Fitting a helical minibinder to a Phenylobacterium ATPase

A surface that mixes greasy and polar groups poses a chemical problem. Burying its prolines, valines and aromatic rings is favorable, but doing so can strip water from neighboring backbone groups and charged side chains, which then need new partners. The site considered here, on an ATPase from Phenylobacterium, is such a surface, and the sequence shown may be one domain of the protein. All structures and outcomes below are predictions from computation, and none has been checked by experiment.

Target sequence: MKVLGIAVALLAAGTAHAEVADKDAAGFQIRHVVAIDAPPAKVRAATLDIGRWWNSSHTYSGDAKNLSIDAAGCFCEKLPDGFVRHMSIVYSAPDALRMAGGLGPLATTGAGGHLGLQFDKTADPNKTQLTLTYDVGGYAKGGLAQTWAGPVDGVLGEQVARLKAYVETGKPQ

Starting binder, 74 residues: MEERFKEILEELEKVDNEEELEEITQKFGEFFIRELLKAKGNDEEDDKINDWHEEFSEKAEKKLKKIEEREKKQ

The two are predicted to dock like this:
């Protein structure tokens, strides 16, 4: 089945540089760039408060309050009889957070990746340029990029929009 | 769940332009991820959900080709 172009091409048109930025047989890259009306330190702190803005329908538990990013670098979700490690922080700095792993249901495939958040200063110290990238590679039944690139782009785009709303208004919308 | 997929396919059948196709494709993508989360890695459920993805994608590609051919003829 060859359906690569439809999901990717249509999603790339909708936002201020949100798209499947690259793909091939080995994997794909998602990239979202968004302006947030808050200083970088505030945006970074809000990102770590992930249970307050992540969409509960995109969790295993059904409740985003079970998500956390803790001091040991676990982006994790508590379950009644266990837990999910969505990602591990592999780099943390004032202007960046980088994580490794197969976020969400990607963890049930042979795929994983590197998710990077960059919190860049602008000419306005009360504004941030947030760049999210997610480089995903590995084995997935049906072709990794063909099956996953579009859905992953859509869900991450929604989460970035929710983070922006949370930071700017106090509510993820 | 299979009923929700059928509803999405019915909406896809009614699509008449690229904007509508983009909207339903995003809706399917969100549905796809949610169903995989509910399946929690169960192999049989994952196979079913991936089969839904293949069916949606095949039909969406046919829709896109029809839209593109119509627009070429203007």
């Amino acid at each position: 089945m060859k359906v690569l172009g439809i999901a990717v091409a249509l999603l790339a048109a909708g936002t201020a540089h949100a798209e499947v930025a690259d793909k091939d047989a080995a994997g794909f890259q998602i990239r979202h760039v968004v302006a947030i009306d808050a200083p970088p330190a505030k945006v970074r702190a809000a990102t770590l408060d992930i249970g307050r803005w992540w969409n509960s329908s995109h969790t295993y538990s059904g409740d985003a309050k079970n998500l956390s990013i803790d001091a040991a670098g676990c982006f994790c979700e508590k379950l009644p009889d266990g837990f999910v490690r969505h990602m591990s922080i592999v780099y943390s700095a004032p202007d960046a957070l980088r994580m490794a792993g197969g976020l969400g249901p990607l963890a049930t495939t042979g795929a994983g990746g590197h998710l990077g958040l960059q919190f860049d200063k602008t000419a306005d110290p009360n504004k941030t340029q947030l760049t999210l990238t997610y480089d995903v590679g590995g084995y997935a039944k049906g072709g990794l990029a063909q099956t996953w690139a579009g859905p992953v782009d859509g869900v991450l785009g929604e989460q970035v929009a929710r983070l922006k709303a949370y930071v700017e208004t106090g509510k993820p919308q | 769940m299979e009923e929700r997929f059928k509803e999405i396919l019915e909406e896809l059948e009614k699509v008449d332009n690229e904007e509508e196709l983009e909207e339903i494709t995003q809706k399917f993508g969100e549905f796809f991820i949610r169903e995989l989360l509910k399946a929690k890695g169960n192999d049989e459920e994952d196979d079913k959900i991936n089969d839904w993805h293949e069916e949606f994608s095949e039909k969406a590609e046919k829709k896109l080709k029809k839209i593109e051919e119509r627009e070429k003829k203007q």

In the starting design, the binder's second helix lays F32, I33, L36 and L37 across the target. Between them they cover an apolar patch formed by the target's P105, W148, P151 and V155, along with a loop running through H58, T59 and Y60. From the binder's third helix, D47 forms a salt bridge with target K141, and H53 hydrogen bonds to the backbone of target T147. Every edit is to the binder, and each variant is built on the running best, which at first is the starting design.

Introducing L21→I, F32→E and A60→P into the binder greatly decreases its predicted affinity for the target. The variant cannot be placed reliably, so only the old contacts can guide us. F32 rests against the target's T147 and P151, where a glutamate would bring charge to a largely apolar surface. Positions 21 and 60 make no lasting target contact, but a proline at 60 could break the third helix. Either could account for the loss.

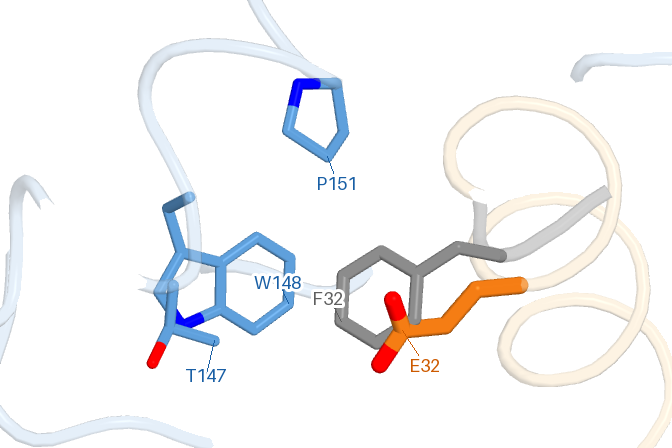
F32→E beside target T147, W148 and P151, with the old side chain in gray, the new one in orange and the target's residues in blue. Throughout, dashed lines are the polar contacts of just the one model drawn; the text goes by what most predictions agree on, which may be fewer bonds.

With E18→Y, L37→S and A60→V, predicted binding weakens sharply, and again no dependable binding mode emerges. In the running best, E18 only grazes target L10, whereas L37 fits against the target's H58, T59, Y60 and P105. A small, polar serine would leave much of that surface uncovered. This makes L37→S the likeliest cause, although it is not tested alone.

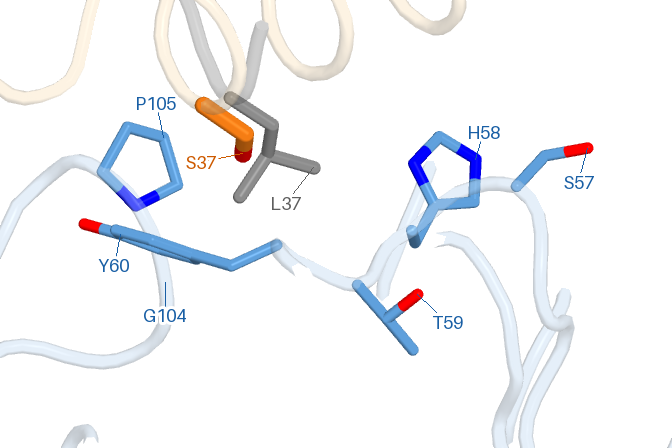
L37→S near target H58, T59, Y60 and P105.

Versus the running best, the variant with E18→I, L36→V and E61→K is predicted to bind worse. The binder shifts on the target: residue 18 now brushes target V8 instead of L10, and residue 61 moves from target V3 to I6. V36 still meets the target's P105 and W148, as leucine does. Valine is shorter and less suited to a helix, so it may fit less snugly, but the shift makes blame hard to assign.

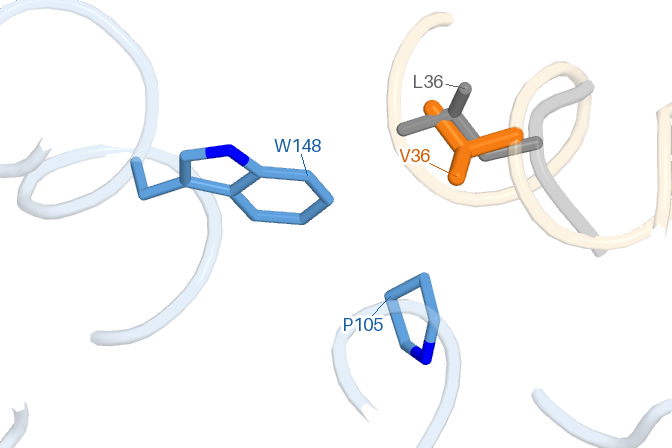
L36→V next to target P105 and W148.

Introducing G29→L decreases the binder's predicted affinity. Glycine in the second helix makes only faint contact with target P151, while leucine presses against both G150 and P151, and binder E30 gains a hydrogen bond to target H58. However, binder I33 loses its contact with target W148. The added bulk probably props the helix away from the apolar patch, so that new contacts come at the expense of a more valuable one.

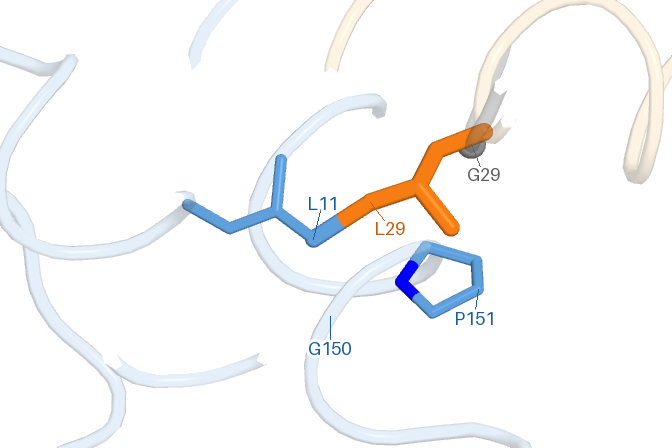
G29→L with target L11, G150 and P151.

With A60→I, predicted binding holds steady, and the edit is not kept. Neither side chain makes a lasting contact with the target. Since this third-helix position accepts a branched apolar residue, the earlier A60→V now looks a less likely cause of its variant's loss, strengthening the suspicion of L37→S.

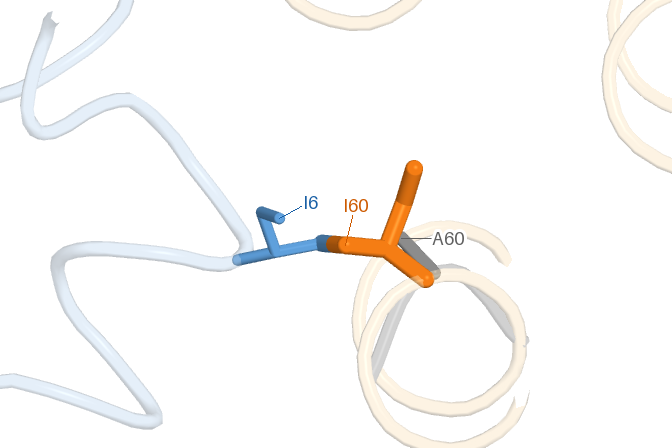
A60→I with target I6.

Versus the running best, the variant with E22→K, G41→A and A60→H is predicted to bind far worse and has no well-defined placement. Beforehand, E22 lies only lightly against the target's L10, L11 and G14, and G41 just reaches target T108. Such slight contacts do not explain the result. G41 sits in the loop between the second and third helices, which might need glycine's backbone freedom, but that is conjecture.

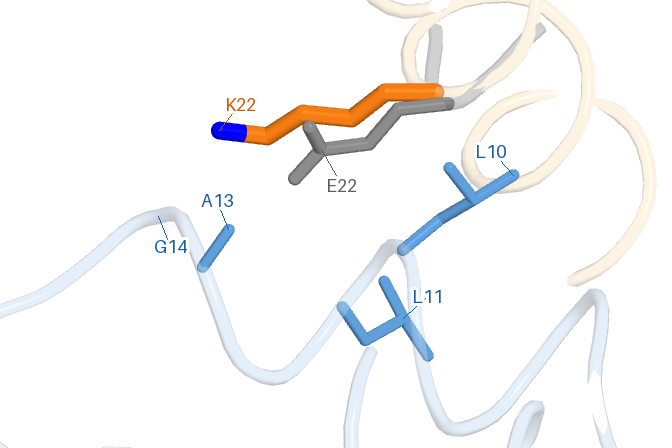
E22→K, with the variant overlaid on the earlier design's pose, near target L10, L11, A13 and G14.

Introducing R34→A, L36→M and K40→R increases predicted affinity, and all three edits are carried into a new running best. In the binder's loop, R40 keeps lysine's contact with target Y60 and adds a hydrogen bond to its backbone, a task well suited to the guanidinium group. M36 covers the target's P105 and W148 with a longer, more flexible chain than leucine. A34 gives up most of arginine's contact with target S57, while elsewhere binder Q26 settles against target G154 and hydrogen bonds to its backbone. The new polar contacts are plausible contributors, but the gain belongs to the set.

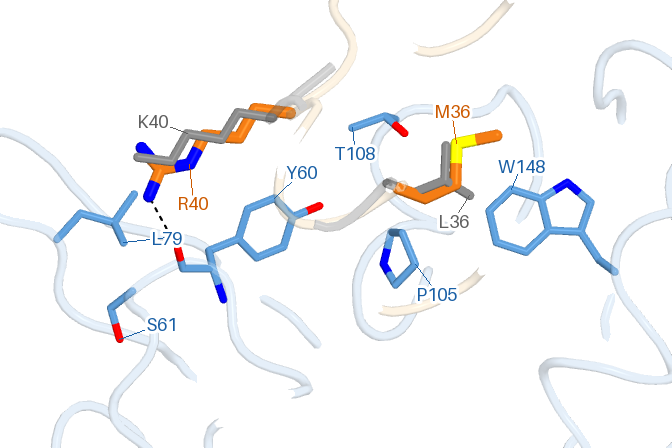
L36→M and K40→R among target Y60, S61, P105 and W148.

With N50→Q, S57→N and E61→R, all in the third helix, predicted binding weakens greatly. Q50 makes a hydrogen bond to the backbone of target K141, which asparagine only approaches. Binder N57 lies against target I6, where serine skims L4, and R61 remains in loose contact with the start of the target chain. These contacts do not account for so large a loss, and they show that an added hydrogen bond is no guarantee of improvement.

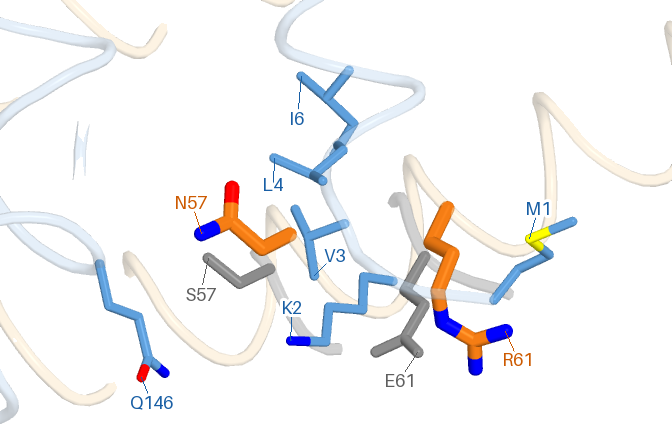
E61→R and S57→N near target M1, V3, L4 and I6.

Versus the running best, the variant with L21→K, A34→W and D47→S is predicted to bind much worse, with no trustworthy arrangement on the target. Serine cannot preserve the salt bridge from D47 to target K141. Tryptophan may crowd the target's S57 and H58, which A34 just touches, and lysine at 21 replaces a leucine that may help hold the binder's fold together. These possibilities cannot be separated.

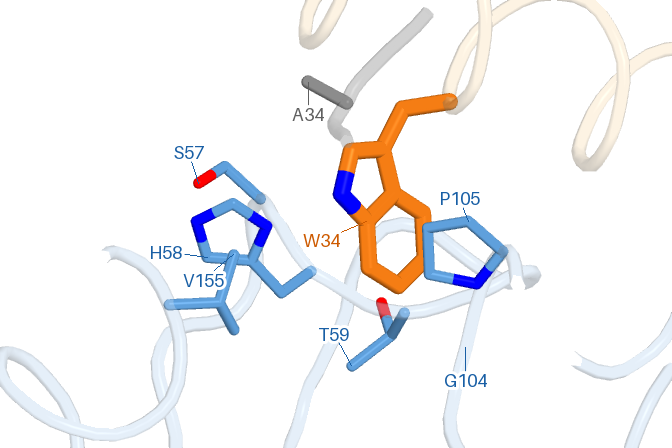
A34→W near target S57, H58, T59 and P105.

Introducing N50→L increases predicted affinity, and this variant becomes the running best. Asparagine makes only glancing contact with the target's K141 and T147. Leucine nestles against both and against G142, and the binder shifts its position. Because this is a single edit, it can take the credit. A likely reason is that lysine's hydrocarbon stem and threonine's methyl group offer apolar surface, even though we class both residues as polar.

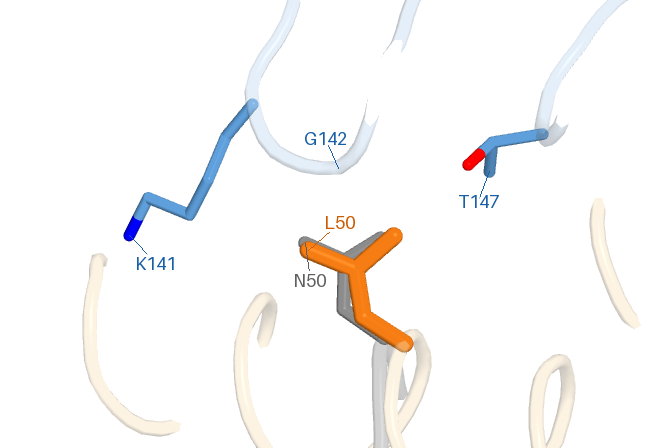
N50→L with target K141, G142 and T147.

With E54→A, predicted binding stays about the same, and the running best is unchanged. Residue 54 lies in the third helix and has no persistent target contact in either form, so its charge appears to matter little here.

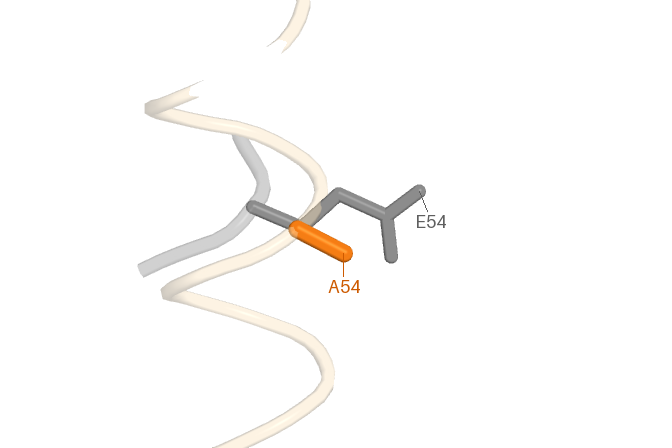
E54→A, with no target residue close enough to be drawn.

Versus the running best, the variant with F32→Y, R40→H and F56→E is predicted to bind worse. Y32 meets the same target residues that F32 now does, T147, W148 and P151. H40 stays against target Y60 but loses the backbone hydrogen bond, perhaps because it lacks arginine's reach. Residue 56 does not engage the target, though a charge replacing phenylalanine could unsettle the binder's core. Binder Q26 and L50 also lose contact with target G154 and G142, respectively, so the cost may be spread across the interface.

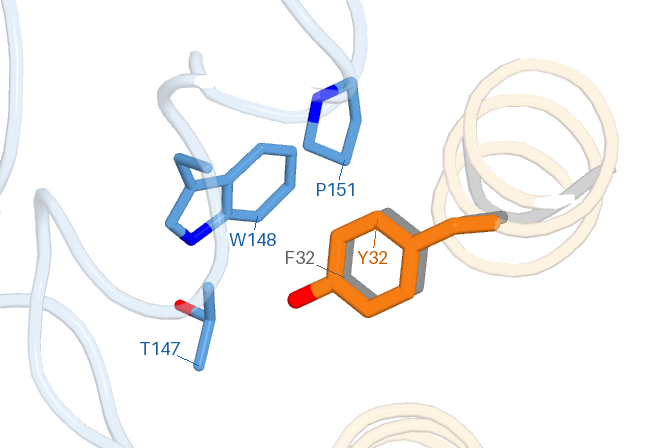
F32→Y beside target T147, W148 and P151.

Introducing Q26→E, E30→D and M36→F decreases predicted affinity. E26 loses glutamine's hold on target G154. D30 touches target H58 and hydrogen bonds to it, but, like E30, it leaves a negative charge close to target E158. F36 still contacts the target's P105 and W148, though with a more rigid side chain. Adding an acid at 26 while keeping one at 30 may be unfavorable so near a target glutamate.

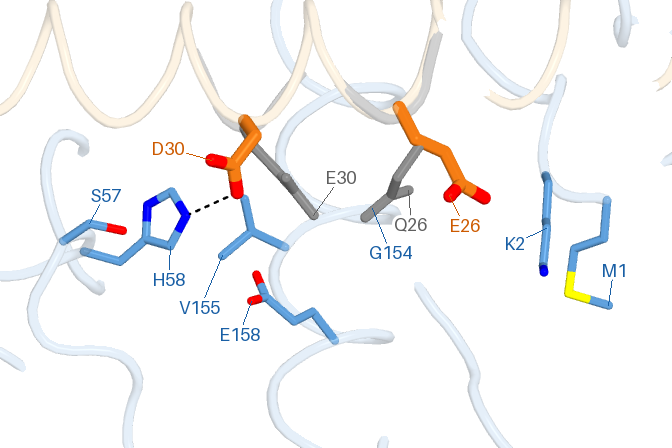
E30→D and Q26→E near target H58, G154, V155 and E158.

With Q26→K, E30→S and W52→F, predicted binding improves, and the three edits pass into the running best. K26 also gives up the contact with target G154, so that contact seems dispensable. S30 hydrogen bonds to target H58 without placing a negative charge beside target E158. Residue 52 stays clear of the target in both forms. Both earlier variants that gain this bond to H58 keep an acid at 30 and fare worse, so relief of charge repulsion is the more persuasive explanation, although no variant isolates it.

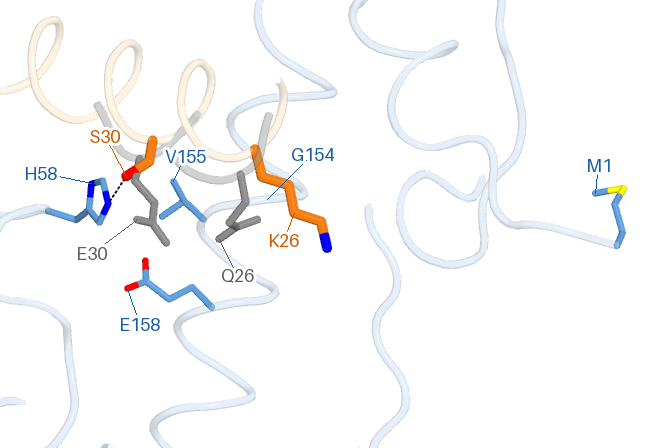
E30→S and Q26→K near target H58, G154, V155 and E158.

Versus the running best, the variant with F32→E, A34→V and R40→Y is predicted to bind far worse and cannot be positioned with confidence. Glutamate replaces the ring that covers the target's T147, W148 and P151, and tyrosine removes the arginine that bonds to the backbone of target Y60. Valine adds bulk near target S57 and H58. Both variants containing F32→E suffer heavily, which suggests that this patch rejects charge, though each carries other edits.

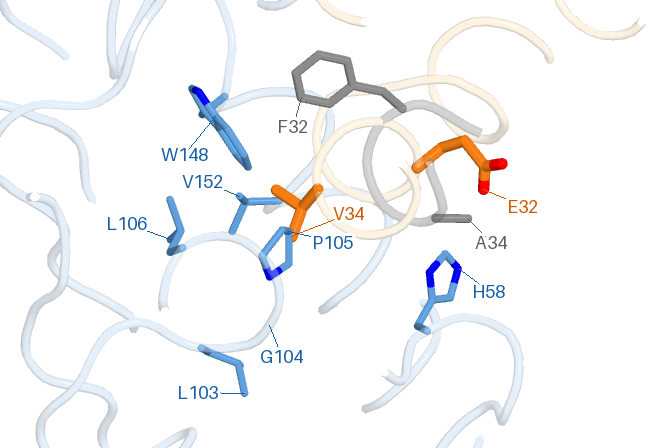
A34→V and F32→E, with the variant overlaid on the earlier design's pose, near target H58, P105, W148 and V152.

The best design overall carries Q26→K, E30→S, R34→A, L36→M, K40→R, N50→L and W52→F. It is predicted to bind far better than the starting design, and its interface is modelled with confidence.

Final binder: MEERFKEILEELEKVDNEEELEEITKKFGSFFIAEMLKARGNDEEDDKILDFHEEFSEKAEKKLKKIEEREKKQ

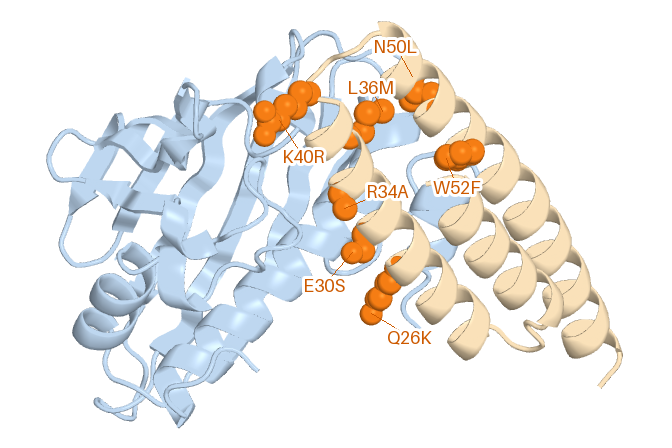
The whole final complex, with the target in pale blue, the binder in pale orange and the side chains that differ from the start as orange spheres.

For this target, the predictions favor an apolar face on the binder's second helix. F32, I33 and M36 cover the patch around the target's P105, W148 and P151, and L37 fills the space beside target H58, T59 and Y60. A glycine at binder position 29 appears to let this face sit close. On the third helix, leucine at 50 suits the surface of target K141 and G142, and it is the only gain traced to a single edit.

Around that core, the predictions favor specific polar partners on the binder: an arginine at 40 for the backbone of target Y60, a neutral serine at 30 for target H58, H53 for the backbone of target T147, and D43 and D47 for salt bridges with target K141. They argue against bulk at binder position 29 and, more tentatively because the edits come in groups, against charge at 32, a small polar residue at 37 and acids near target E158.